# Fitting a two-helix minibinder to an amino acid binding protein

The surface this binder covers is a mix of helices and loops, with exposed hydrophobic side chains lying among charged and polar ones. It belongs to the leucine-, isoleucine-, valine-, threonine-, and alanine-binding protein, and the 66-residue minibinder meets it with two helices. All structures and outcomes here come from structure prediction, so real binding may differ.

Target sequence: MKKGTQRLSRLFAAMAIAGFASYSMAADTIKIALAGPVTGPVAQYGDMQRAGALMAIEQINKAGGVNGAQLEGVIYDDACDPKQAVAVANKVVNDGVKFVVGHVCSSSTQPATDIYEDEGVLMITPSATAPEITSRGYKLIFRTIGLDNMQGPVAGKFIAERYKDKTIAVLHDKQQYGEGIATEVKKTVEDAGIKVAVFEGLNAGDKDFNALISKLKKAGVQFVYFGGYHPEMGLLLRQAKQAGLDARFMGPEGVGNSEITAIAGDASEGMLATLPRAFEQDPKNKALIDAFKAKNQDPSGIFVLPAYSAVTVIAKGIEKAGEADPEKVAEALRANTFETPTGNLGFDEKGDLKNFDFTVYEWHKDATRTEVK

Starting binder: MFTEDSDLTIPQTYELLLEVQAARERALAEYGPAKAEEIIDKYVNIRRKIVEIVAENGRLPISALH

Here is the predicted structure of the unmutated complex.
């Protein structure tokens, strides 16, 4: 009896050790879709979102994961195209992924949310600012970025205070984001009693704006707000300088990309933008910034830290809920606040941040930016 | 103006950024999702270096292409 018991005890101990190691490696993964542009003209904003999200995933996993589960980021490319975003949302659902950091562009994000809400997928966008995304009573749709009906008034009030005696044009790219925020800016400026002399759309993807610039010059325009993204803003800046249009340009956060310097060169000097506060300059984030630099990554991209915060919120929401269930996590997000690199975040009933500040920055041709006081 | 024969003009530098993006997209199509993070990181770093050189010098020297 005792002789056989000793041999069996050693055999069971060896098998138990191997068995535990096998279970630990295979069973406990929570997938997070990283949804946004990998292709197309604004892929760089998707790159910011992925860099922030992947850094958060790495750091959480090194700290032991979420309730013993590891996080896994899975990349989905929507090209910032509405139809491709719907296809991506359906693929996320079919892959069994229950949490999304994304999307990036408002025009791709909004149609994706219909699928995520209907199919029980929790989405946090660190980037999309159109108010309509959260205006339909959805419960699983959140943001770690502010809204255009907050950003537009910041820009419009700045224009009204600093440029009230100038001839003002408001342009847009005919897209949901660009036209939406340009309309908010126009309204704010006009509510202040200031005339907008030109209100006009351009086609995103066009490369020649000389006819539009000639019109602005003939109208005596001295200040231009452009609702849109950095490729068209960069071309506007360069072509306006070449044509001798003596006007100052301003845009929303979608123009706040260091590549504006490569597109516009010296013409990028003095461009104004409303941007998220420069969280990468906050001393509390020094260790995190050093971690990005150690990986040869640039943490100053406007969506990097908001995307880091989106992953943090998902992870802490799962911990608060006690399980990776999107509906229970959504309840936890609304019931709590969360310390993140972008602040102590709380969410309202729509899934929007209770507090978020857009600030006016001046862009410099050396690709740096400074706050305008 | 014909000022920097040994350097790319700003319009030529923008066209280079577009070609870098096109090369990224071809690589993603060829190597599929398994290498997506590696490919993205490589081309992000190439684009970042181009911007940094232009930001520092006002232009991209032709020697930086090699």
């Amino acid at each position: 009896m005792k002789k056989g018991t000793q041999r069996l005890s050693r055999l069971f101990a060896a098998m138990a050790i191997a068995g535990f190691a096998s279970y630990s490696m295979a069973a406990d993964t929570i997938k997070i879709a990283l949804a946004g542009p990998v292709t197309g003209p604004v892929a760089q904003y998707g790159d910011m979102q992925r860099a922030g999200a992947l850094m958060a995933i790495e750091q959480i996993n090194k700290a032991g994961g979420v309730n013993g589960a590891q996080l896994e980021g899975v990349i989905y490319d929507d090209a910032c195209d509405p139809k491709q975003a719907v296809a991506v949302a359906n693929k996320v659902v079919n892959d069994g992924v229950k949490f999304v950091v994304g999307h990036v562009c408002s025009s791709s994000t909004q149609p994706a949310t219909d699928i995520y809400e209907d199919e029980g997928v929790l989405m946090i966008t660190p980037s999309a600012t159109a108010p309509e995304i959260t205006s339909r009573g959805y419960k699983l749709i959140f943001r770690t970025i502010g809204l255009d009906n907050m950003q537009g008034p910041v820009a419009g009030k700045f224009i009204a205070e600093r440029y009230k005696d100038k001839t003002i044009a408001v342009l847009h790219d005919k897209q949901q984001y660009g036209e939406g925020i340009a309309t908010e800016v126009k309204k704010t400026v006009e509510d202040a009693g200031i005339k907008v002399a030109v209100f006009e759309g351009l086609n995103a993807g066009d490369k020649d704006f000389n006819a539009l610039i000639s019109k602005l010059k003939k109208a005596g325009v001295q200040f231009v707000y452009f609702g849109g993204y950095h490729p068209e803003m960069g071309l506007l800046l360069r072509q306006a300088k070449q044509a001798g249009l003596d006007a100052r340009f301003m845009g929303p956060e979608g123009v706040g990309n260091s590549e504006i310097t490569a597109i516009a060169g010296d013409a990028s000097e003095g461009m104004l933008a409303t941007l998220p506060r420069a969280f990468e300059q906050d001393p509390k984030n020094k260790a995190l910034i050093d971690a990005f630099k150690a990986k040869n990554q640039d943490p100053s991209g406007i969506f990097v830290l908001p995307a880091y915060s989106a992953v943090t919120v998902i992870a802490k929401g799962i911990e608060k809920a006690g399980e990776a269930d999107p509906e229970k996590v959504a309840e936890a997000l609304r019931a709590n606040t969360f310390e993140t690199p972008t602040g102590n975040l709380g969410f309202d009933e729509k899934g929007d941040l209770k507090n978020f500040d857009f600030t006016v920055y001046e862009w410099h041709k050396d690709a740096t930016r400074t706050e305008v006081k | 103006m014909f000022t920097e024969d040994s350097d790319l003009t700003i319009p030529q530098t923008y066209e280079l950024l577009l070609e870098v993006q096109a090369a990224r997209e071809r690589a993603l199509a060829e190597y599929g999702p398994a290498k997506a993070e590696e490919i993205i990181d490589k081309y992000v770093n190439i684009r970042r270096k181009i911007v940094e050189i232009v930001a520092e010098n006002g232009r991209l020297p032709i020697s930086a292409l090699h």

Each round makes one or more changes to the parent, the best design so far, and is compared with it. Changes are always in the binder, and target residues are identified as such.

## The target's acidic residues and the binder's first helix

Round 1: What does L17E+R24Q+I40L+R47E do across the two helices?

Result: The set is computed to be strongly unfavorable, and no reliable pose emerges. In the parent, R24 forms a salt bridge with target D47 and hydrogen-bonds to the backbone of target V38, while R47 pairs with target E259. I40 rests on target V38, and L17 grazes target E259 and A262. Removing both arginines and adding acids near target E259 plausibly turns attraction into repulsion, though no single change can be blamed.

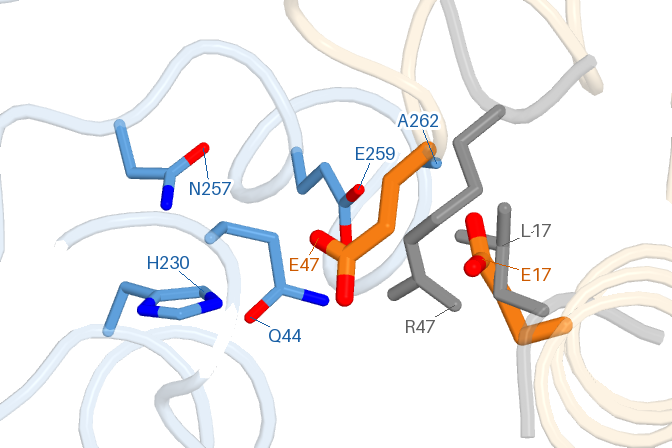
R47E and L17E laid onto the parent's pose, with old side chains in gray, new ones in orange, and target residues including Q44, E259 and A262 in blue. These views use one predicted model apiece and draw its polar contacts as dashes; the text counts only contacts that most of the models share.

Round 2: How does P11K fare in the first helix?

Result: It is computed to be unfavorable. Lysine lies against target R238 just as proline does, and the binder even adds contacts from I10 to target A264 and from R24 to target V38. The likely cost is a positive charge placed beside an arginine.

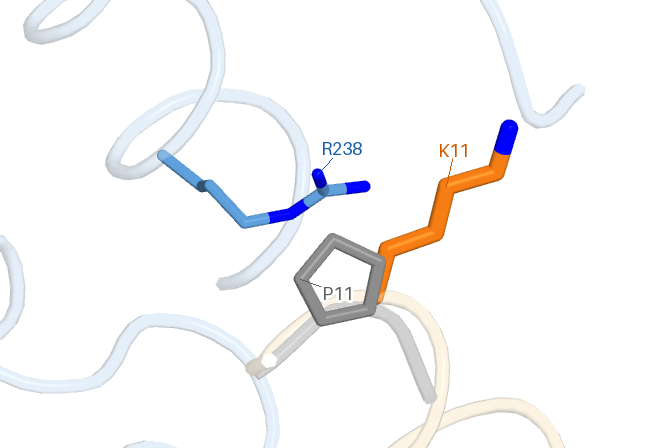
P11K beside target R238.

Round 3: And E15R, a turn further along?

Result: This charge reversal is also computed to be unfavorable. E15 lightly touches target K207, whereas the arginine brushes target N296 in a shifted pose. An acid probably suits the neighborhood of that lysine better than another positive charge.

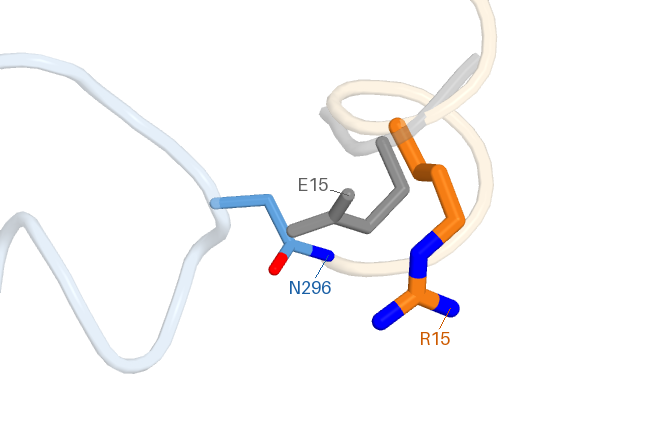
E15R with target N296, the old binder laid onto the new pose.

Round 4: What comes of P11I+R24W+L28G+A36M?

Result: The combination is computed to be highly unfavorable, leaving the binder's placement uncertain. Tryptophan cannot reproduce R24's salt bridge with target D47, and glycine, a poor helix former, removes the side chain with which L28 skims target V38. P11's contact with target R238 is also at stake, while A36 has no steady partner to lose. These effects cannot be separated.

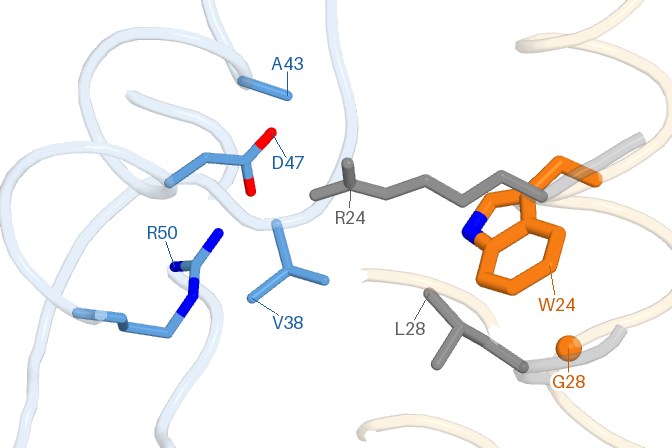
R24W and L28G laid onto the parent's pose, with target V38, A43, D47 and R50.

## The target loop around N296 and the binder's second helix

Round 5: What happens with D41Q in the second helix?

Result: The change is computed to be favorable, and this design becomes the parent. D41 has no consistent target contact, but Q41 hydrogen-bonds to target Q297. Glutamine is longer and uncharged, which may help it reach a loop that also carries the acidic target D298. Elsewhere, I10 gains a contact with target A264.

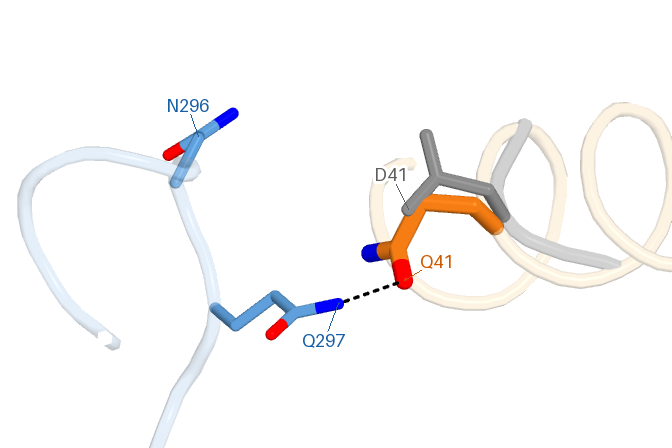
D41Q with target N296 and Q297.

Round 6: How does the new parent respond to L17K+E25L+I40Y+R48L?

Result: The response is computed to be strongly unfavorable, with no dependable pose. In the parent, R48 hydrogen-bonds to both the backbone and side chain of target N296, and E25 to the backbone of target G40. Leucine side chains can make none of these bonds. A bulkier tyrosine at target V38 and a lysine near target A262 may add to the trouble.

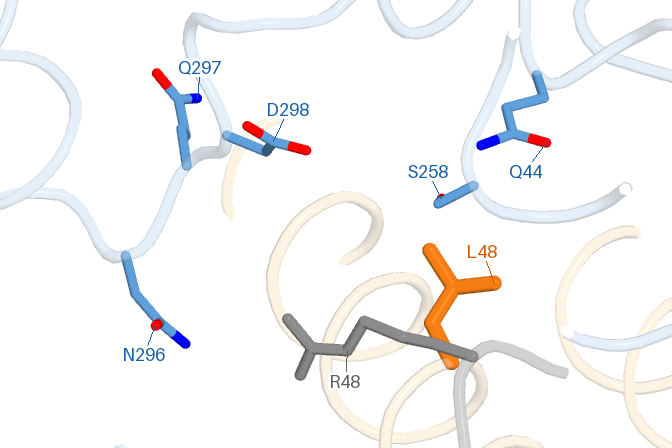
R48L with target Q44, S258, N296, Q297 and D298.

Round 7: What about R24K+R47Q+R48E+V54L?

Result: This set, too, is computed to be very unfavorable, and the prediction settles on no clear arrangement. Lysine keeps R24's charge but not its forked hydrogen-bonding group. Glutamine gives up R47's salt bridge with target E259, and glutamate replaces the hydrogen bond donor facing target N296. V54, which lies on target T261, also grows. The arginines look important as a group, but none is tested alone.

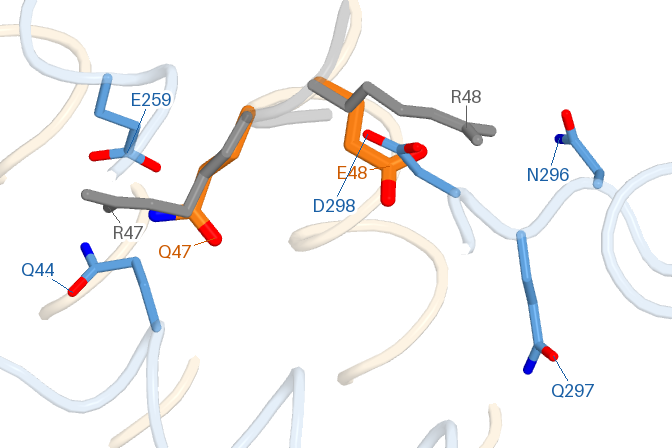
R48E and R47Q laid onto the parent's pose, with target Q44, E259, N296, Q297 and D298.

## Around target V38, D47 and I75

Round 8: Does A36Q alter the outlook for the second helix?

Result: It is computed to be neutral, so the parent stays. Glutamine reaches target I75, where alanine has no lasting contact, but neighboring E37 loses its packing against target L54. The gain and the loss may cancel.

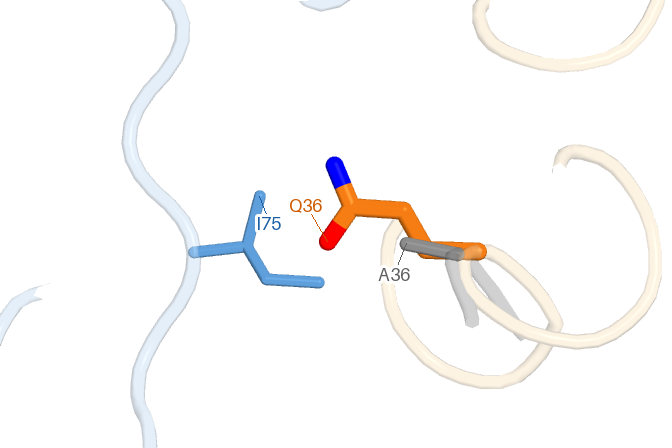
A36Q beside target I75.

Round 9: What does V44R do midway along that helix?

Result: The swap is computed to be unfavorable. Valine sits against target D47, and arginine keeps that contact while adding a hydrogen bond to the same residue's backbone. No salt bridge appears, despite the opposite charges. The contacts do not explain the decline, though a long charged side chain may be hard to accommodate here.

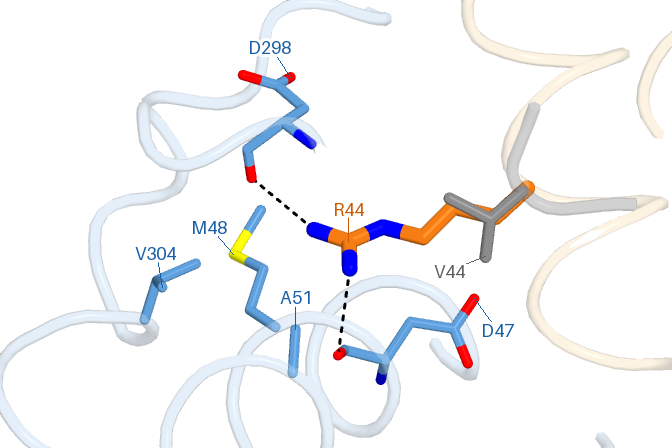
V44R with target D47, M48, A51, D298 and V304.

Round 10: Back in the first helix, what is the effect of L28F?

Result: The computed effect is neutral, and the change is not kept. Leucine only grazes target V38, while the larger phenylalanine lies against both V38 and D77 of the target. There appears to be room for a ring, but filling it brings no clear reward.

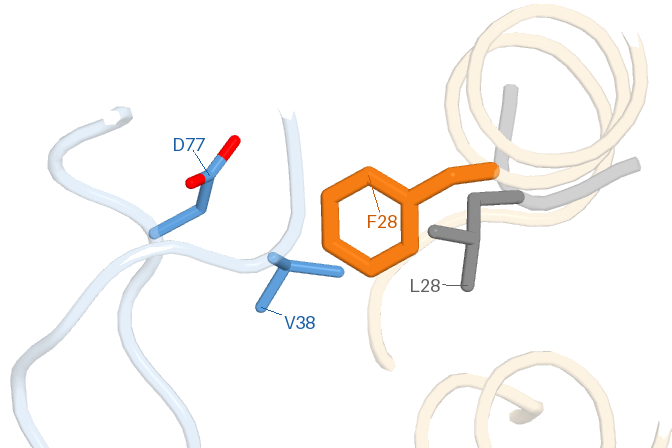
L28F with target V38 and D77.

Round 11: Where does Q21E leave the design?

Result: About where it was, as the change is computed to be neutral and the parent is retained. Q21 hydrogen-bonds to the backbone of target V38. Glutamate lacks the amide donor and makes only glancing contact with target V38, T39, G40 and A43, which suggests that this bond is dispensable.

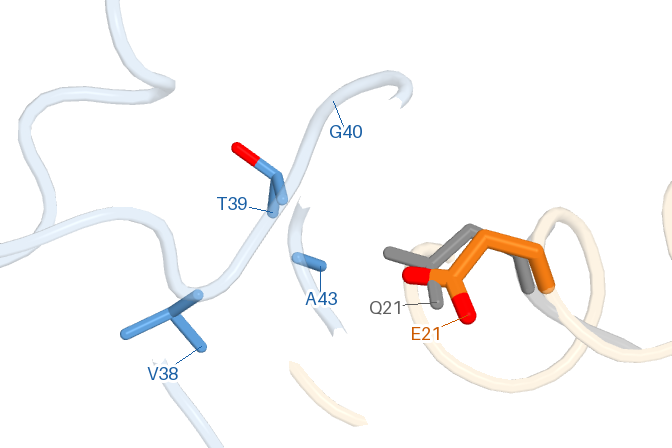
Q21E with target V38, T39, G40 and A43.

## The two ends of the interface, at target A262 and I75

Round 12: How does T13V+L16Y+A36Q+E56K compare with the parent?

Result: Together they are computed to be favorable, and all four pass into the new parent. Valine settles onto target A262, which threonine only brushes, and Q36 again reaches target I75. Positions 16 and 56 have no steady target contact before or after. V54 moves from target T261 to A262, while Q21 loses its hydrogen bond and E37 its packing on target L54.

Replacing a hydroxyl with a methyl group beside an alanine is an appealing explanation, but T13V is not isolated. A36Q alone was neutral, so the gain probably needs at least one of the other changes.

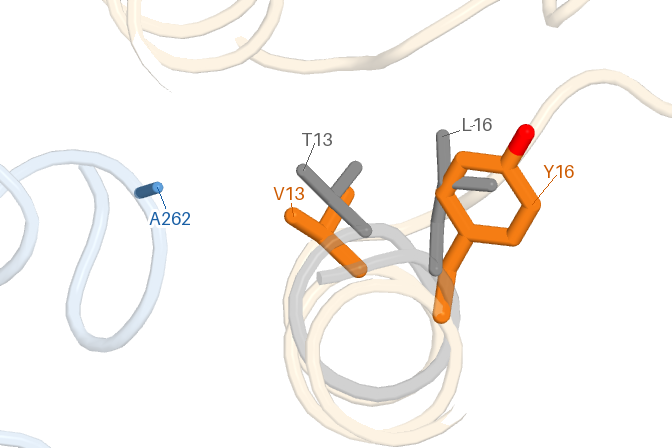
T13V and L16Y, with target A262.

Round 13: What follows from E37L in the second helix?

Result: It is computed to make no real difference and is left out. Glutamate skims target L54, whereas leucine rests on target I75, and R48 adds a contact with target D298. Pairing two hydrophobic side chains is reasonable chemistry, yet extra contact at this edge again counts for little.

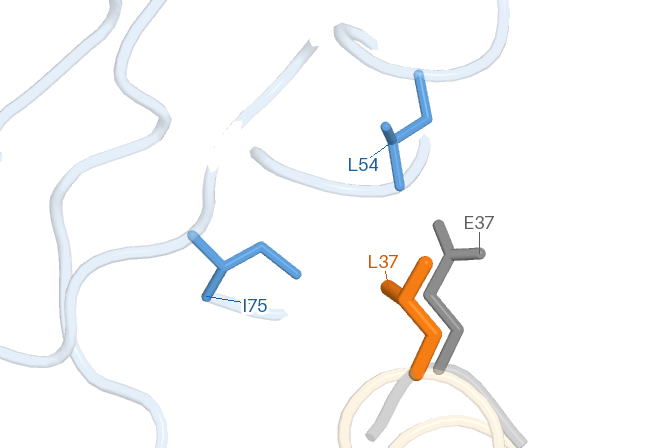
E37L with target L54 and I75.

Round 14: How does I10V+P11F+E25R+N45E turn out?

Result: These changes are computed to be strongly unfavorable, and no trustworthy pose is found. Valine shortens I10, which packs against target R238, A264 and G265, while phenylalanine adds bulk where P11 meets target R238. E25R reverses the charge of a residue that lies on target T39 and bonds to the backbone of target G40. N45E puts an acid near target N296. Any of these could contribute.

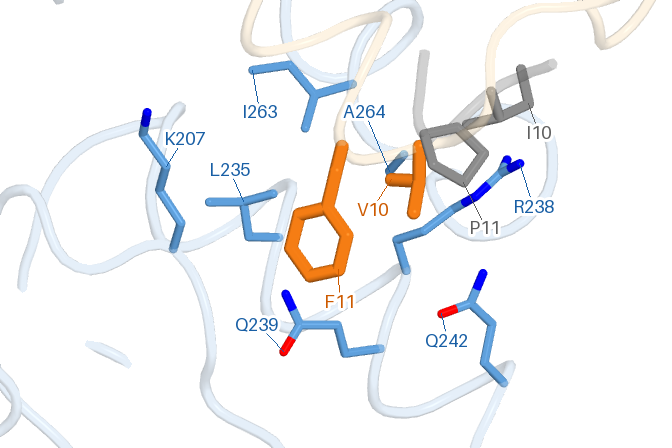
I10V and P11F with target residues including L235, R238, I263 and A264.

Round 15: What is the outcome of L28W+E37K+R47K+V54T?

Result: The set is computed to be neutral, so the parent stands. W28 spreads over target V38, I75 and D77, K37 reaches target I75, and T54 stays on target A262. K47 no longer rests on target Q44 but keeps the salt bridge with target E259, suggesting that charge is what matters there.

Other contacts trade off. Q21 regains its hydrogen bond, and R24 and I40 pick up target V38 and R50, respectively. Meanwhile, I10, V13 and Q36 lose their packing on target R238, A262 and I75, in that order.

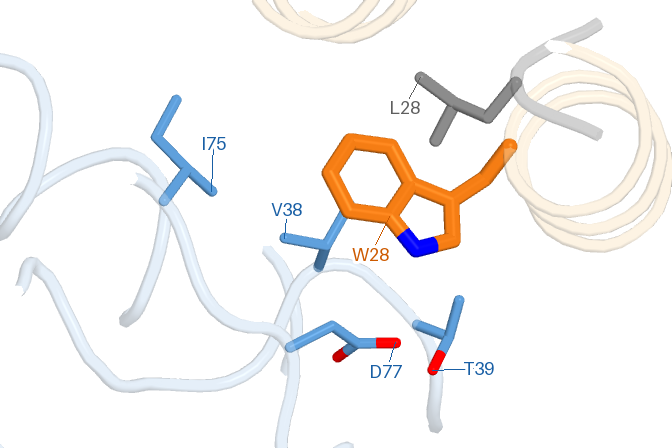
L28W with target V38, T39, I75 and D77.

## What this surface wants from a binder

The best design comes from round 12 and carries T13V+L16Y+A36Q+D41Q+E56K. Relative to the start, it is computed to be much more favorable, with a confidently predicted interface.

Final binder: MFTEDSDLTIPQVYEYLLEVQAARERALAEYGPAKQEEIIQKYVNIRRKIVEIVAKNGRLPISALH

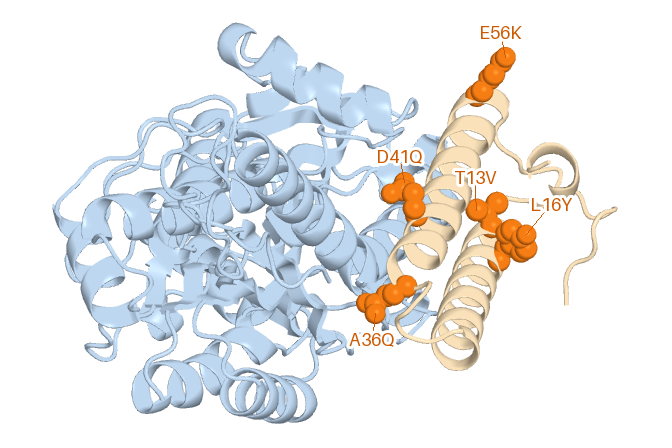
The final complex, with the target in pale blue, the binder in pale orange, and side chains that differ from the start as orange spheres.

The predictions favor positive charges facing the target's acids: R24 at target D47, and arginine or lysine at binder position 47 for target E259. In turn, E15 forms a salt bridge with target K207 in the final design. The target's loops take hydrogen bonds, with Q41 bonding to target Q297, R48 to target N296, and E25 and R24 to the backbone of target G40 and V38. Of these, only Q41's benefit is shown by a single change.

Nonpolar packing completes the modelled interface. I10, P11, V13, Y14 and V54 cover the target patch around L235, R238 and A262 to G265. I40 sits on target V38, V44 on target D47, and V51 on target S258 and E259.

Binder positions 21, 28, 36 and 37 tolerate the single changes tried, without clear gain. The predictions argue against lysine at 11, arginine at 15 or 44, and sets of changes that disturb R24, E25 or R48, although those sets leave each residue's share unresolved.